# Designing an antibody Fv against a DUF7662 domain

The target is a bacterial DUF7662 domain-containing protein, possibly one domain of a longer chain.

Target sequence: MTSGGRLQERRSLKYIRLAAYLAKQPSDVTRLSMSFPEFEAILGETLPENARFPSWWRNDPRKMHSRAWLTAGWETEGMVGEGERVDFVRRSDGDI

Starting antibody, VH and VL: VH: EVQLQQSGAELVRPGALVKLSCKASGFTLTNYLIHWVKQRPEQGLELIGWIKMGSRVAIYDPKFQDKASITADTSSNTAYLQLSSLTSEDTAVYYCARMEEQALLYWGQGTTLTVSS VL: DIKMTQSPSSMSASLGESVTITCKASRDVGNYVSWYQQKPWKSPKTLIYYASKLADGVPSRFSGSGSGQDYSLTISSLESDDTATYYCLQSFDPLLTFGSGTKLELK

Computed backbone of the complex, before any changes:
């Protein structure tokens, strides 16, 4: 692990946990549904305030949190309905 | 039932500072969002910003970032909107609204601010 | 910023008619559109949320529809009490944006 002492390194650690959790899912699990508390438990910290809005959950590889699930082979289907929940679906061919 | 009670009308001079309040009742606990919305006379609605009551983290529309300060006192379920360096462009009705179901379902009655020399 | 283009800006209609107000978002907003009624000297009142869900206490003659970028509010069987300004709002993004409003007058 390279050392930098920067804020980006601390943010990267939480999204490494997310990517690891998603990557460990059995291959026959193709869909996941998580509440915000469940998601926060995986991260080890609270979600940022913007996560309360559907736009934060887009599959945008320019955003660090989106890259975490995209590189783990998953996509969101976005924030679900009216609630604080998110659904994930495994990417169609598993390739990065 | 959820109610948002806003502070009374204000008449102030240019350059002054004012702090408006919005008290939530009906005992919705800590993790709700309060939005502040501006409406100038005979104009439409525009977002100023919002605050998450539990964390007291505020987000602003860039147009208001140097004008507005949004704060909260979670023990009294009260959100505040502070406006600085007031000009005639700040004459408006200011609403607070609570987000629920990803919409502004509950609205305060509005506070009229008049900036007059 | 997500722009909400609302039309028309004003309209007149007769009692008992049906009218439709539209909002077009500058990008897909995932049905996170709500509609508000505002009468003079009053705060806005929520009519519709999540594109098509009727808020509590709102008459069923109000209805919302749409998806993606295109949304509409329909008011059937117009009553004199429906004289008001109507706004759409997107809440897909943290920086909420309203449509410019539609002033509805009954003849």
């Amino acid at each position: 692990m390279t050392s930098g002492g920067r804020l980006q390194e601390r943010r990267s650690l939480k999204y490494i946990r997310l990517a690891a959790y998603l990557a460990k899912q059995p291959s026959d699990v193709t869909r996941l549904s998580m509440s915000f508390p469940e998601f926060e438990a995986i991260l080890g910290e609270t979600l940022p305030e913007n996560a309360r809005f559907p736009s934060w959950w887009r599959n945008d590889p320019r955003k660090m949190h989106s890259r975490a699930w995209l590189t783990a082979g998953w996509e969101t289907e976005g924030m679900v309905g009216e609630g604080e929940r998110v659904d994930f679906v495994r990417r169609s061919d598993g390739d990065i | 039932e959820v109610q948002l009670q806003q502070s009374g009308a204000e008449l102030v001079r240019p350059g002054a500072l004012v702090k408006l309040s919005c008290k939530a009742s009906g005992f919705t606990l800590t993790n709700y969002l309060i939005h502040w919305v501006k409406q100038r006379p005979e104009q439409g609605l525009e977002l100023i910003g919002w605050i998450k009551m539990g964390s007291r983290v505020a987000i602003y529309d860039p147009k208001f970032q140097d004008k507005a300060s949004i704060t909260a006192d979670t023990s009294s379920n009260t959100a505040y909107l502070q406006l600085s360096s007031l000009t005639s462009e700040d004459t408006a009705v200011y609403y607070c609204a609570r987000m629920e179901e990803q919409a502004l379902l509950y609205w305060g009655q509005g506070t009229t601010l008049t900036v007059s020399s | 910023d997500i722009k909400m283009t609302q039309s028309p800006s004003s309209m007149s209609a007769s009692l008992g008619e049906s009218v439709t107000i539209t909002c077009k978002a500058s990008r897909d907003v995932g049905n996170y559109v709500s509609w508000y009624q505002q009468k003079p000297w009053k705060s806005p009142k929520t009519l519709i949320y999540y594109a098509s869900k009727l808020a509590d206490g709102v008459p069923s003659r109000f209805s919302g529809s749409g998806s993606g970028q295109d949304y509409s509010l329909t008011i059937s069987s117009l009553e004199s009490d429906d004289t008001a300004t109507y706004y759409c709002l997107q809440s897909f993004d943290p920086l909420l944006t309203f449509g410019s409003g539609t002033k509805l007058e009954l003849k």

The site spans helix and loop from Glu49 to Arg58, with Met79 on a strand and Glu82 and Gly83 in a nearby loop. Numbering is sequential along each chain. However plausible, all structures and binding effects here are predictions, not measurements.

Initially, VH Leu33, Trp50 and Met99 and VL Pro94 gather around target Phe53. VH CDR2 meets target Glu49, while VL CDR3 lies along Pro54, Ser55 and Arg58. Each design mutates the template, the best design so far, and is compared with it.

## VH asparagine 31 to serine, glutamate 101 to lysine, glutamine 102 to phenylalanine

Q: What are these mutations likely to do to binding?

A: Likely very little, so the template stays. In CDR3, VH Lys101 rests against target Glu82 without the glutamate's charge clash. VH Phe102 covers target Pro54, Met79, Glu82 and Gly83, where glutamine only grazed Arg52, Phe53 and Pro54. In CDR1, VH Ser31 loses a faint contact with target Arg52. The contacts look favorable and leave the tie unexplained.

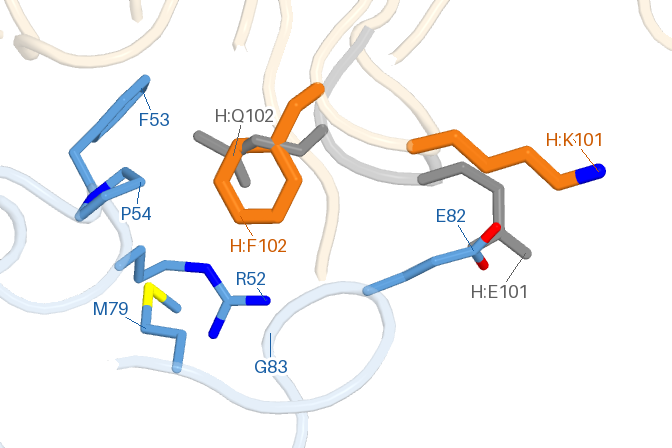
VH glutamine 102 to phenylalanine and glutamate 101 to lysine near target Pro54, Met79 and Glu82, with old side chains gray, new ones orange and target residues blue. Only one of the repeated predictions is pictured each time, with dashes for its possible hydrogen bonds; the text follows the consensus of the predictions, so the two can differ.

## VH glutamine 102 to phenylalanine

Q: Could this mutation alone give the binder a tighter hold?

A: No, a looser hold is predicted, and the template stands. The ring now settles only against target Pro54. Without the other mutations, it may bury too little surface to repay replacing glutamine.

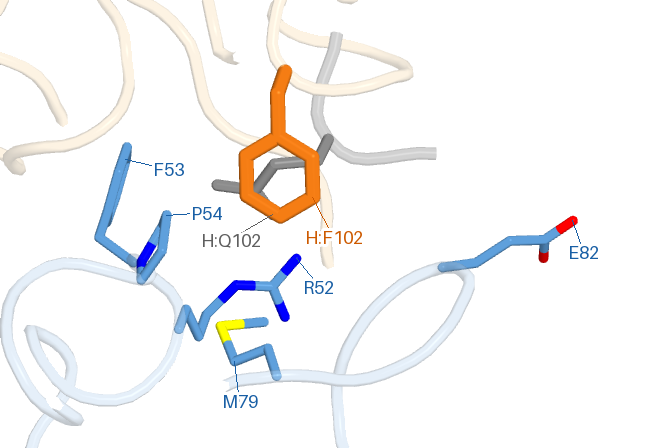
VH glutamine 102 to phenylalanine, with target Arg52, Phe53, Pro54, Met79 and Glu82.

## VH asparagine 31 to serine, lysine 52 to asparagine, glutamine 102 to phenylalanine

Q: Is this variant a stronger binder than the template?

A: Yes, it is predicted to be stronger and becomes the template. VH Lys52 in CDR2 formed a salt bridge with target Glu49 but sat near the positive Arg52. Neutral asparagine hydrogen-bonds to Glu49 without that repulsion. VH Phe102 reaches target Phe53, Pro54, Met79 and Glu82, and VH Ile59 now meets Glu49. VH Ser31, like the asparagine before it, only brushes target Arg52.

Since phenylalanine alone fares worse, its benefit seems to depend on its companions, though neither is tested singly.

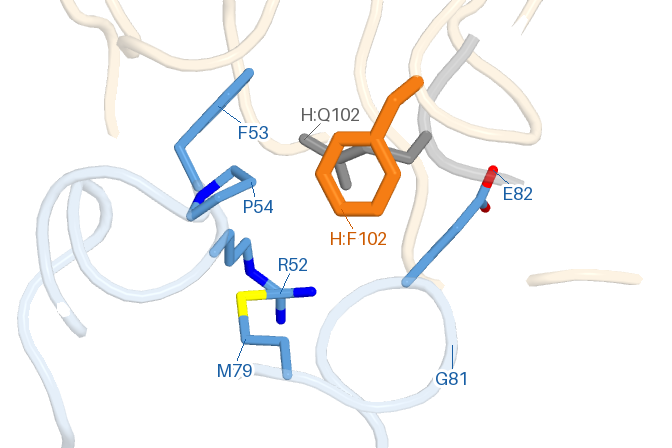
VH glutamine 102 to phenylalanine, with target Phe53, Pro54, Met79, Glu82 and their neighbors.

## VL serine 91 to valine

Q: True or false: this mutation would cost the binder some binding.

A: False; predicted binding is about the same, and serine stays. Either side chain at this CDR3 position only skims target Phe53 and Pro54, probably too lightly to matter. Elsewhere, VH Leu33 gains contact with target Arg52 and VH Ile59 leaves Glu49.

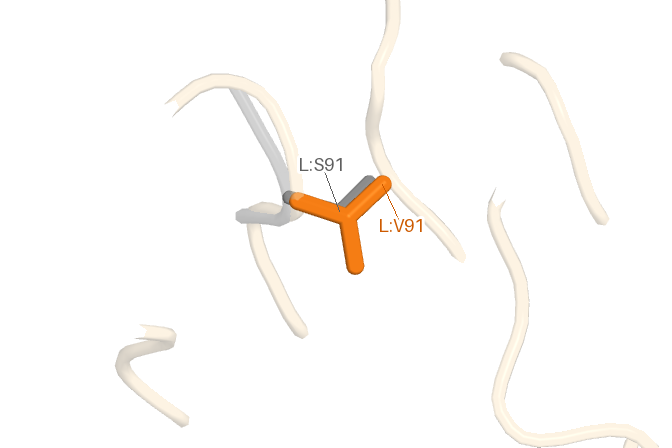
VL serine 91 to valine, with no target residue near enough to draw.

## VL phenylalanine 92 to leucine

Q: What is this mutation likely to do to binding?

A: Likely diminish it, so phenylalanine stays. Leucine keeps the contacts with target Pro54, Ser55 and Arg58 and the backbone hydrogen bonds to Ser55. VL Asp28 even gains a salt bridge and a hydrogen bond with Arg58. These contacts do not explain the loss, though a flat ring may fit here more snugly.

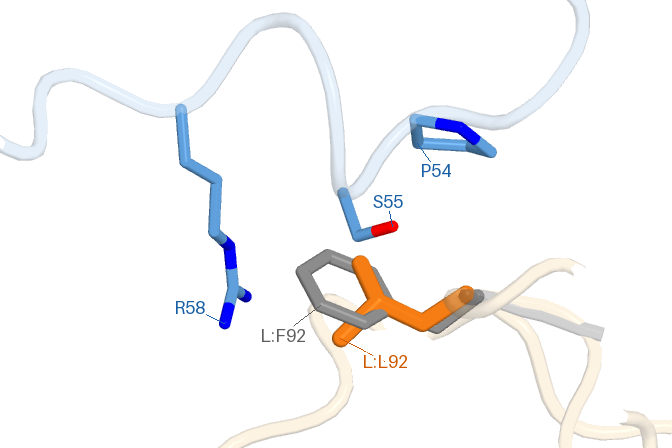
VL phenylalanine 92 to leucine, beside target Pro54, Ser55 and Arg58.

## VH histidine 35 to arginine, glutamate 100 to histidine, VL phenylalanine 92 to leucine

Q: Could these mutations tighten the binder's hold?

A: No, the predicted hold is far looser, and the design is dropped. No reliable binding arrangement emerges. In the template, VH His35 lies at the fringe of target Phe53, and VH Glu100 at the fringe of Glu82. The leucine is already unfavorable alone, and a long, charged arginine may disturb the surroundings of Phe53, but the blame cannot be divided.

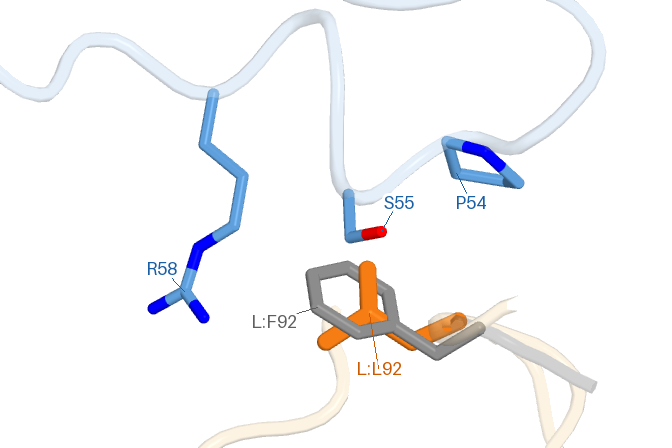
VL phenylalanine 92 to leucine, with target Pro54, Ser55 and Arg58.

## VH phenylalanine 102 to asparagine

Q: Does this variant bind more strongly than the template?

A: No, it is predicted to be far weaker and is set aside. Asparagine merely grazes target Phe53, Pro54, Met79 and Glu82, which the ring pressed against. A small polar group probably covers this largely hydrophobic patch poorly. New contacts from VH Ser31 and Leu33 to target Arg52 do not compensate.

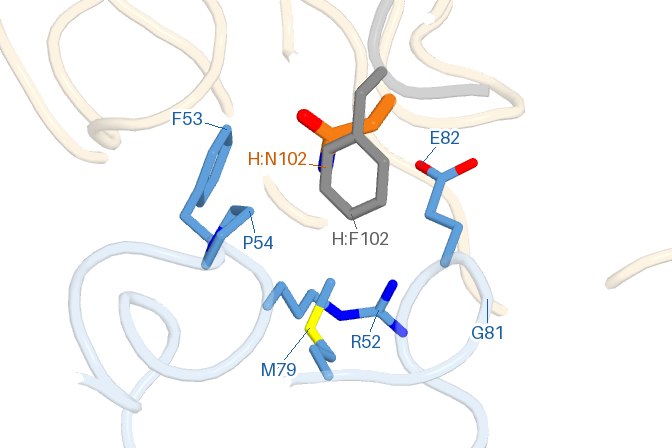
VH phenylalanine 102 to asparagine, among target residues including Phe53, Pro54, Met79 and Glu82.

## VH serine 31 to tryptophan, VL phenylalanine 92 to valine, aspartate 93 to tryptophan

Q: True or false: these mutations would cost the binder some binding.

A: True; much of the predicted binding is lost, and the template stands. The complex cannot be modelled with confidence. Two bulky rings replace small polar residues: VH Ser31, close to target Arg52, and VL Asp93, which hydrogen-bonded to Ser55. Valine also removes the ring lying against target Pro54 and Arg58. Crowding or lost contacts could be responsible.

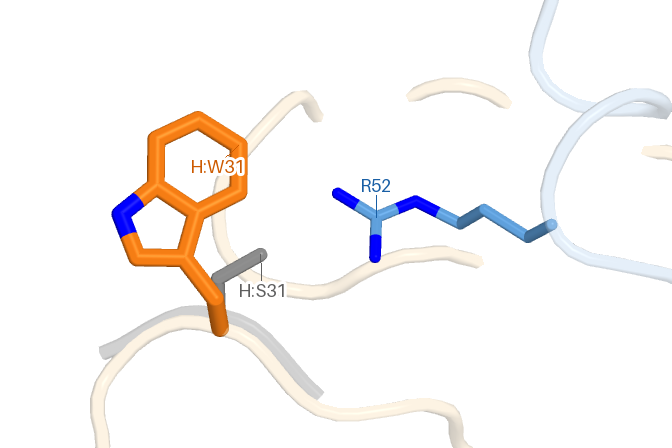
VH serine 31 to tryptophan near target Arg52, with the variant overlaid on the template's pose.

## VH serine 55 to proline, VL serine 91 to asparagine, proline 94 to valine

Q: What are these mutations likely to do to binding?

A: Likely diminish it greatly, so none is kept. The binder's placement is too uncertain to read contacts. Proline lacks the hydroxyl of VH Ser55, which hydrogen-bonded to target Glu49. VL Pro94 sat against target Asn50 and Phe53, and replacing it may loosen CDR3. VL Ser91 had little contact, but no mutation's share is isolated.

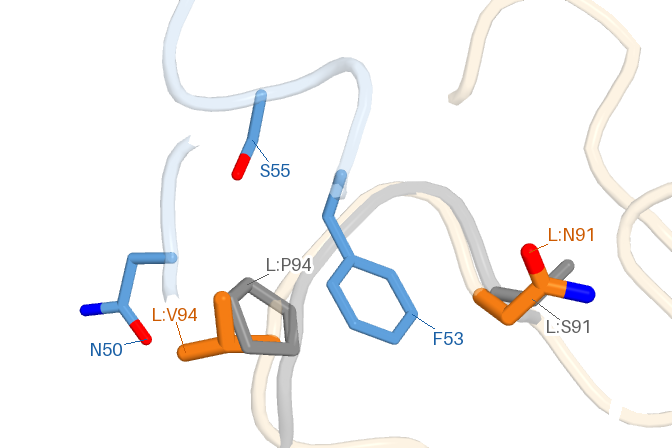
VL proline 94 to valine and serine 91 to asparagine, overlaid on the template's pose near target Asn50, Phe53 and Ser55.

## VL phenylalanine 92 to isoleucine

Q: Could isoleucine give the binder a tighter hold?

A: No, the modelled hold is looser, and phenylalanine remains. Isoleucine keeps target Pro54 and Ser55, including the backbone hydrogen bonds, but loses Arg58. Leucine reaches Arg58 and also falls short, so the ring's shape probably matters beyond reach or hydrophobicity.

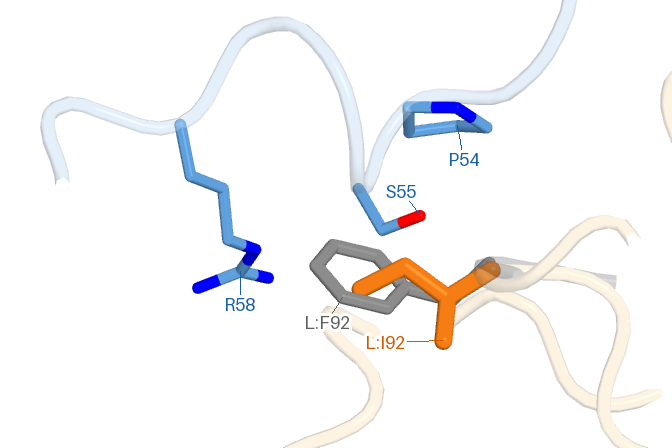
VL phenylalanine 92 to isoleucine, beside target Pro54, Ser55 and Arg58.

## VH tryptophan 50 to phenylalanine, phenylalanine 102 to tyrosine, VL phenylalanine 92 to leucine

Q: Is this variant a stronger binder than the template?

A: No, it is predicted to be far weaker and is not kept. The smaller ring at VH 50 retains target Phe53 but loses Glu49. VH Tyr102 hydrogen-bonds to the backbone of target Arg52 and Gly83 and keeps Pro54, Met79 and Glu82, but loses Phe53. VL Leu92 behaves as before, with VL Asp28 again bridging to target Arg58. The added polar bonds do not rescue this combination, and tyrosine's own effect is unknown.

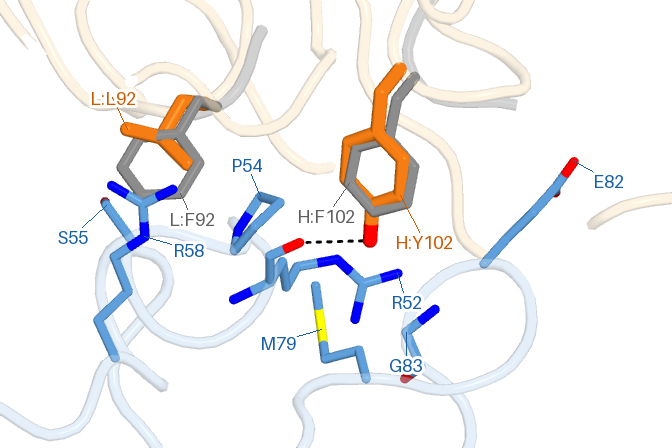
VH phenylalanine 102 to tyrosine and VL phenylalanine 92 to leucine, with target residues including Arg52, Pro54, Arg58 and Gly83.

## VH phenylalanine 102 to alanine

Q: True or false: this mutation would cost the binder some binding.

A: True; the predicted loss is large, and phenylalanine stays. Alanine makes no lasting target contact, giving up Phe53, Pro54, Met79 and Glu82. Together with the asparagine result, this suggests that the template relies on a large side chain filling this space.

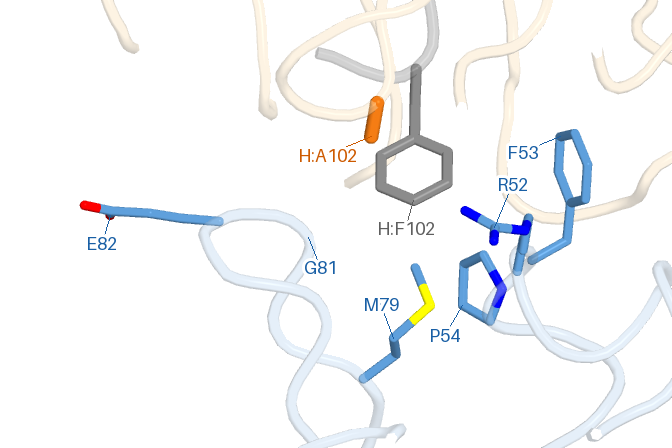
VH phenylalanine 102 to alanine, with target Phe53, Pro54, Met79, Glu82 and their neighbors.

## VH glutamate 101 to lysine

Q: What is this mutation likely to do to binding?

A: Likely enhance it, and this design becomes the template. Glutamate made a backbone-mediated hydrogen bond with target Glu82 but put two negative charges together. Lysine lies against Glu82 and forms a salt bridge, plausibly turning repulsion into attraction, although VH Ile59 loses contact with target Glu49. The same lysine made no such bridge in the opening triple mutant, so context seems to matter.

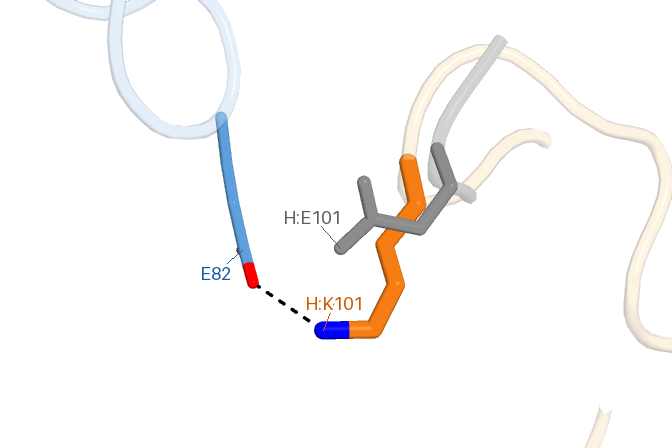
VH glutamate 101 to lysine, beside target Glu82.

## VH histidine 35 to tyrosine, methionine 99 to tyrosine, VL phenylalanine 92 to asparagine

Q: Could these mutations give the binder a tighter hold?

A: No, a far looser hold is expected, and the template stands. VH Tyr35 still only grazes target Phe53, and VH Tyr99 touches it as methionine did. VL Asn92 keeps the backbone hydrogen bonds to target Ser55 but no longer nestles against Pro54, Ser55 and Arg58. That loss fits the other results at VL 92, though the tyrosines may contribute.

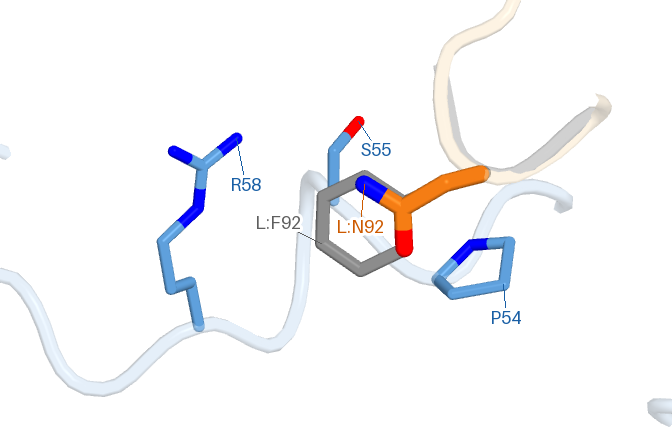
VL phenylalanine 92 to asparagine, with target Pro54, Ser55 and Arg58.

## VH leucine 33 to glutamate, phenylalanine 102 to histidine, VL tyrosine 32 to phenylalanine

Q: Is this variant a stronger binder than the template?

A: No, it is computed to be far weaker and is discarded. VH Glu33 gives up leucine's contact with target Phe53 and only brushes Arg52. VH His102 retains target Met79 and Gly83 but loses Pro54 and Glu82. VL Phe32 keeps target Pro54 and adds Gly83, while VL Lys53 gains a salt bridge with Glu82. Lost hydrophobic contact probably outweighs these gains.

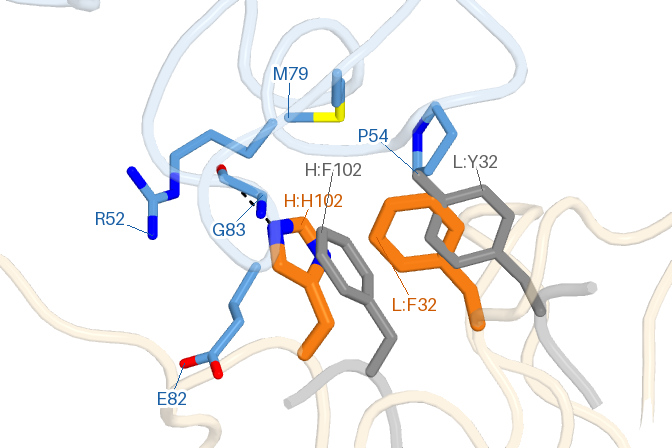
VH phenylalanine 102 to histidine and VL tyrosine 32 to phenylalanine, near target Pro54, Met79, Glu82 and Gly83.

## The resulting design

The best design carries four VH mutations: asparagine 31 to serine, lysine 52 to asparagine, glutamate 101 to lysine and glutamine 102 to phenylalanine. It is predicted to bind far better than the start, with a confidently modelled interface.

Final sequences: VH: EVQLQQSGAELVRPGALVKLSCKASGFTLTSYLIHWVKQRPEQGLELIGWINMGSRVAIYDPKFQDKASITADTSSNTAYLQLSSLTSEDTAVYYCARMEKFALLYWGQGTTLTVSS VL: DIKMTQSPSSMSASLGESVTITCKASRDVGNYVSWYQQKPWKSPKTLIYYASKLADGVPSRFSGSGSGQDYSLTISSLESDDTATYYCLQSFDPLLTFGSGTKLELK

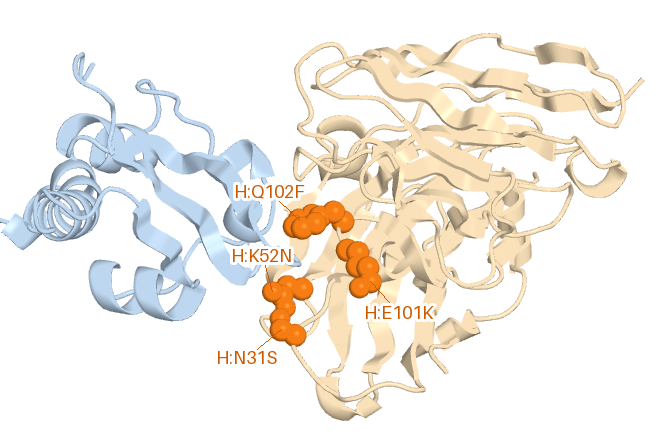
The final complex, target pale blue and binder pale orange, with side chains that differ from the start as orange spheres.

## What this target wants

The predictions favor two phenylalanines. VH Phe102, given suitable accompanying mutations, covers target Pro54, Met79, Glu82 and Gly83. VL Phe92 lies along target Pro54, Ser55 and Arg58 while its backbone bonds to Ser55. Avoid small or polar replacements at VH 102 and branched aliphatic ones at VL 92.

They also favor a positive VH Lys101 opposite target Glu82. The best design meets target Glu49 with neutral hydrogen-bonding partners, VH Asn52 and Ser55, avoiding a positive charge near Arg52.

VH Leu33, Trp50 and Met99 and VL Pro94 around target Phe53 seem worth preserving, as does VL Asp93 at Ser55, although these are mutated only in combinations. Above all, the predictions discourage trading close hydrophobic fit for extra polar bonds.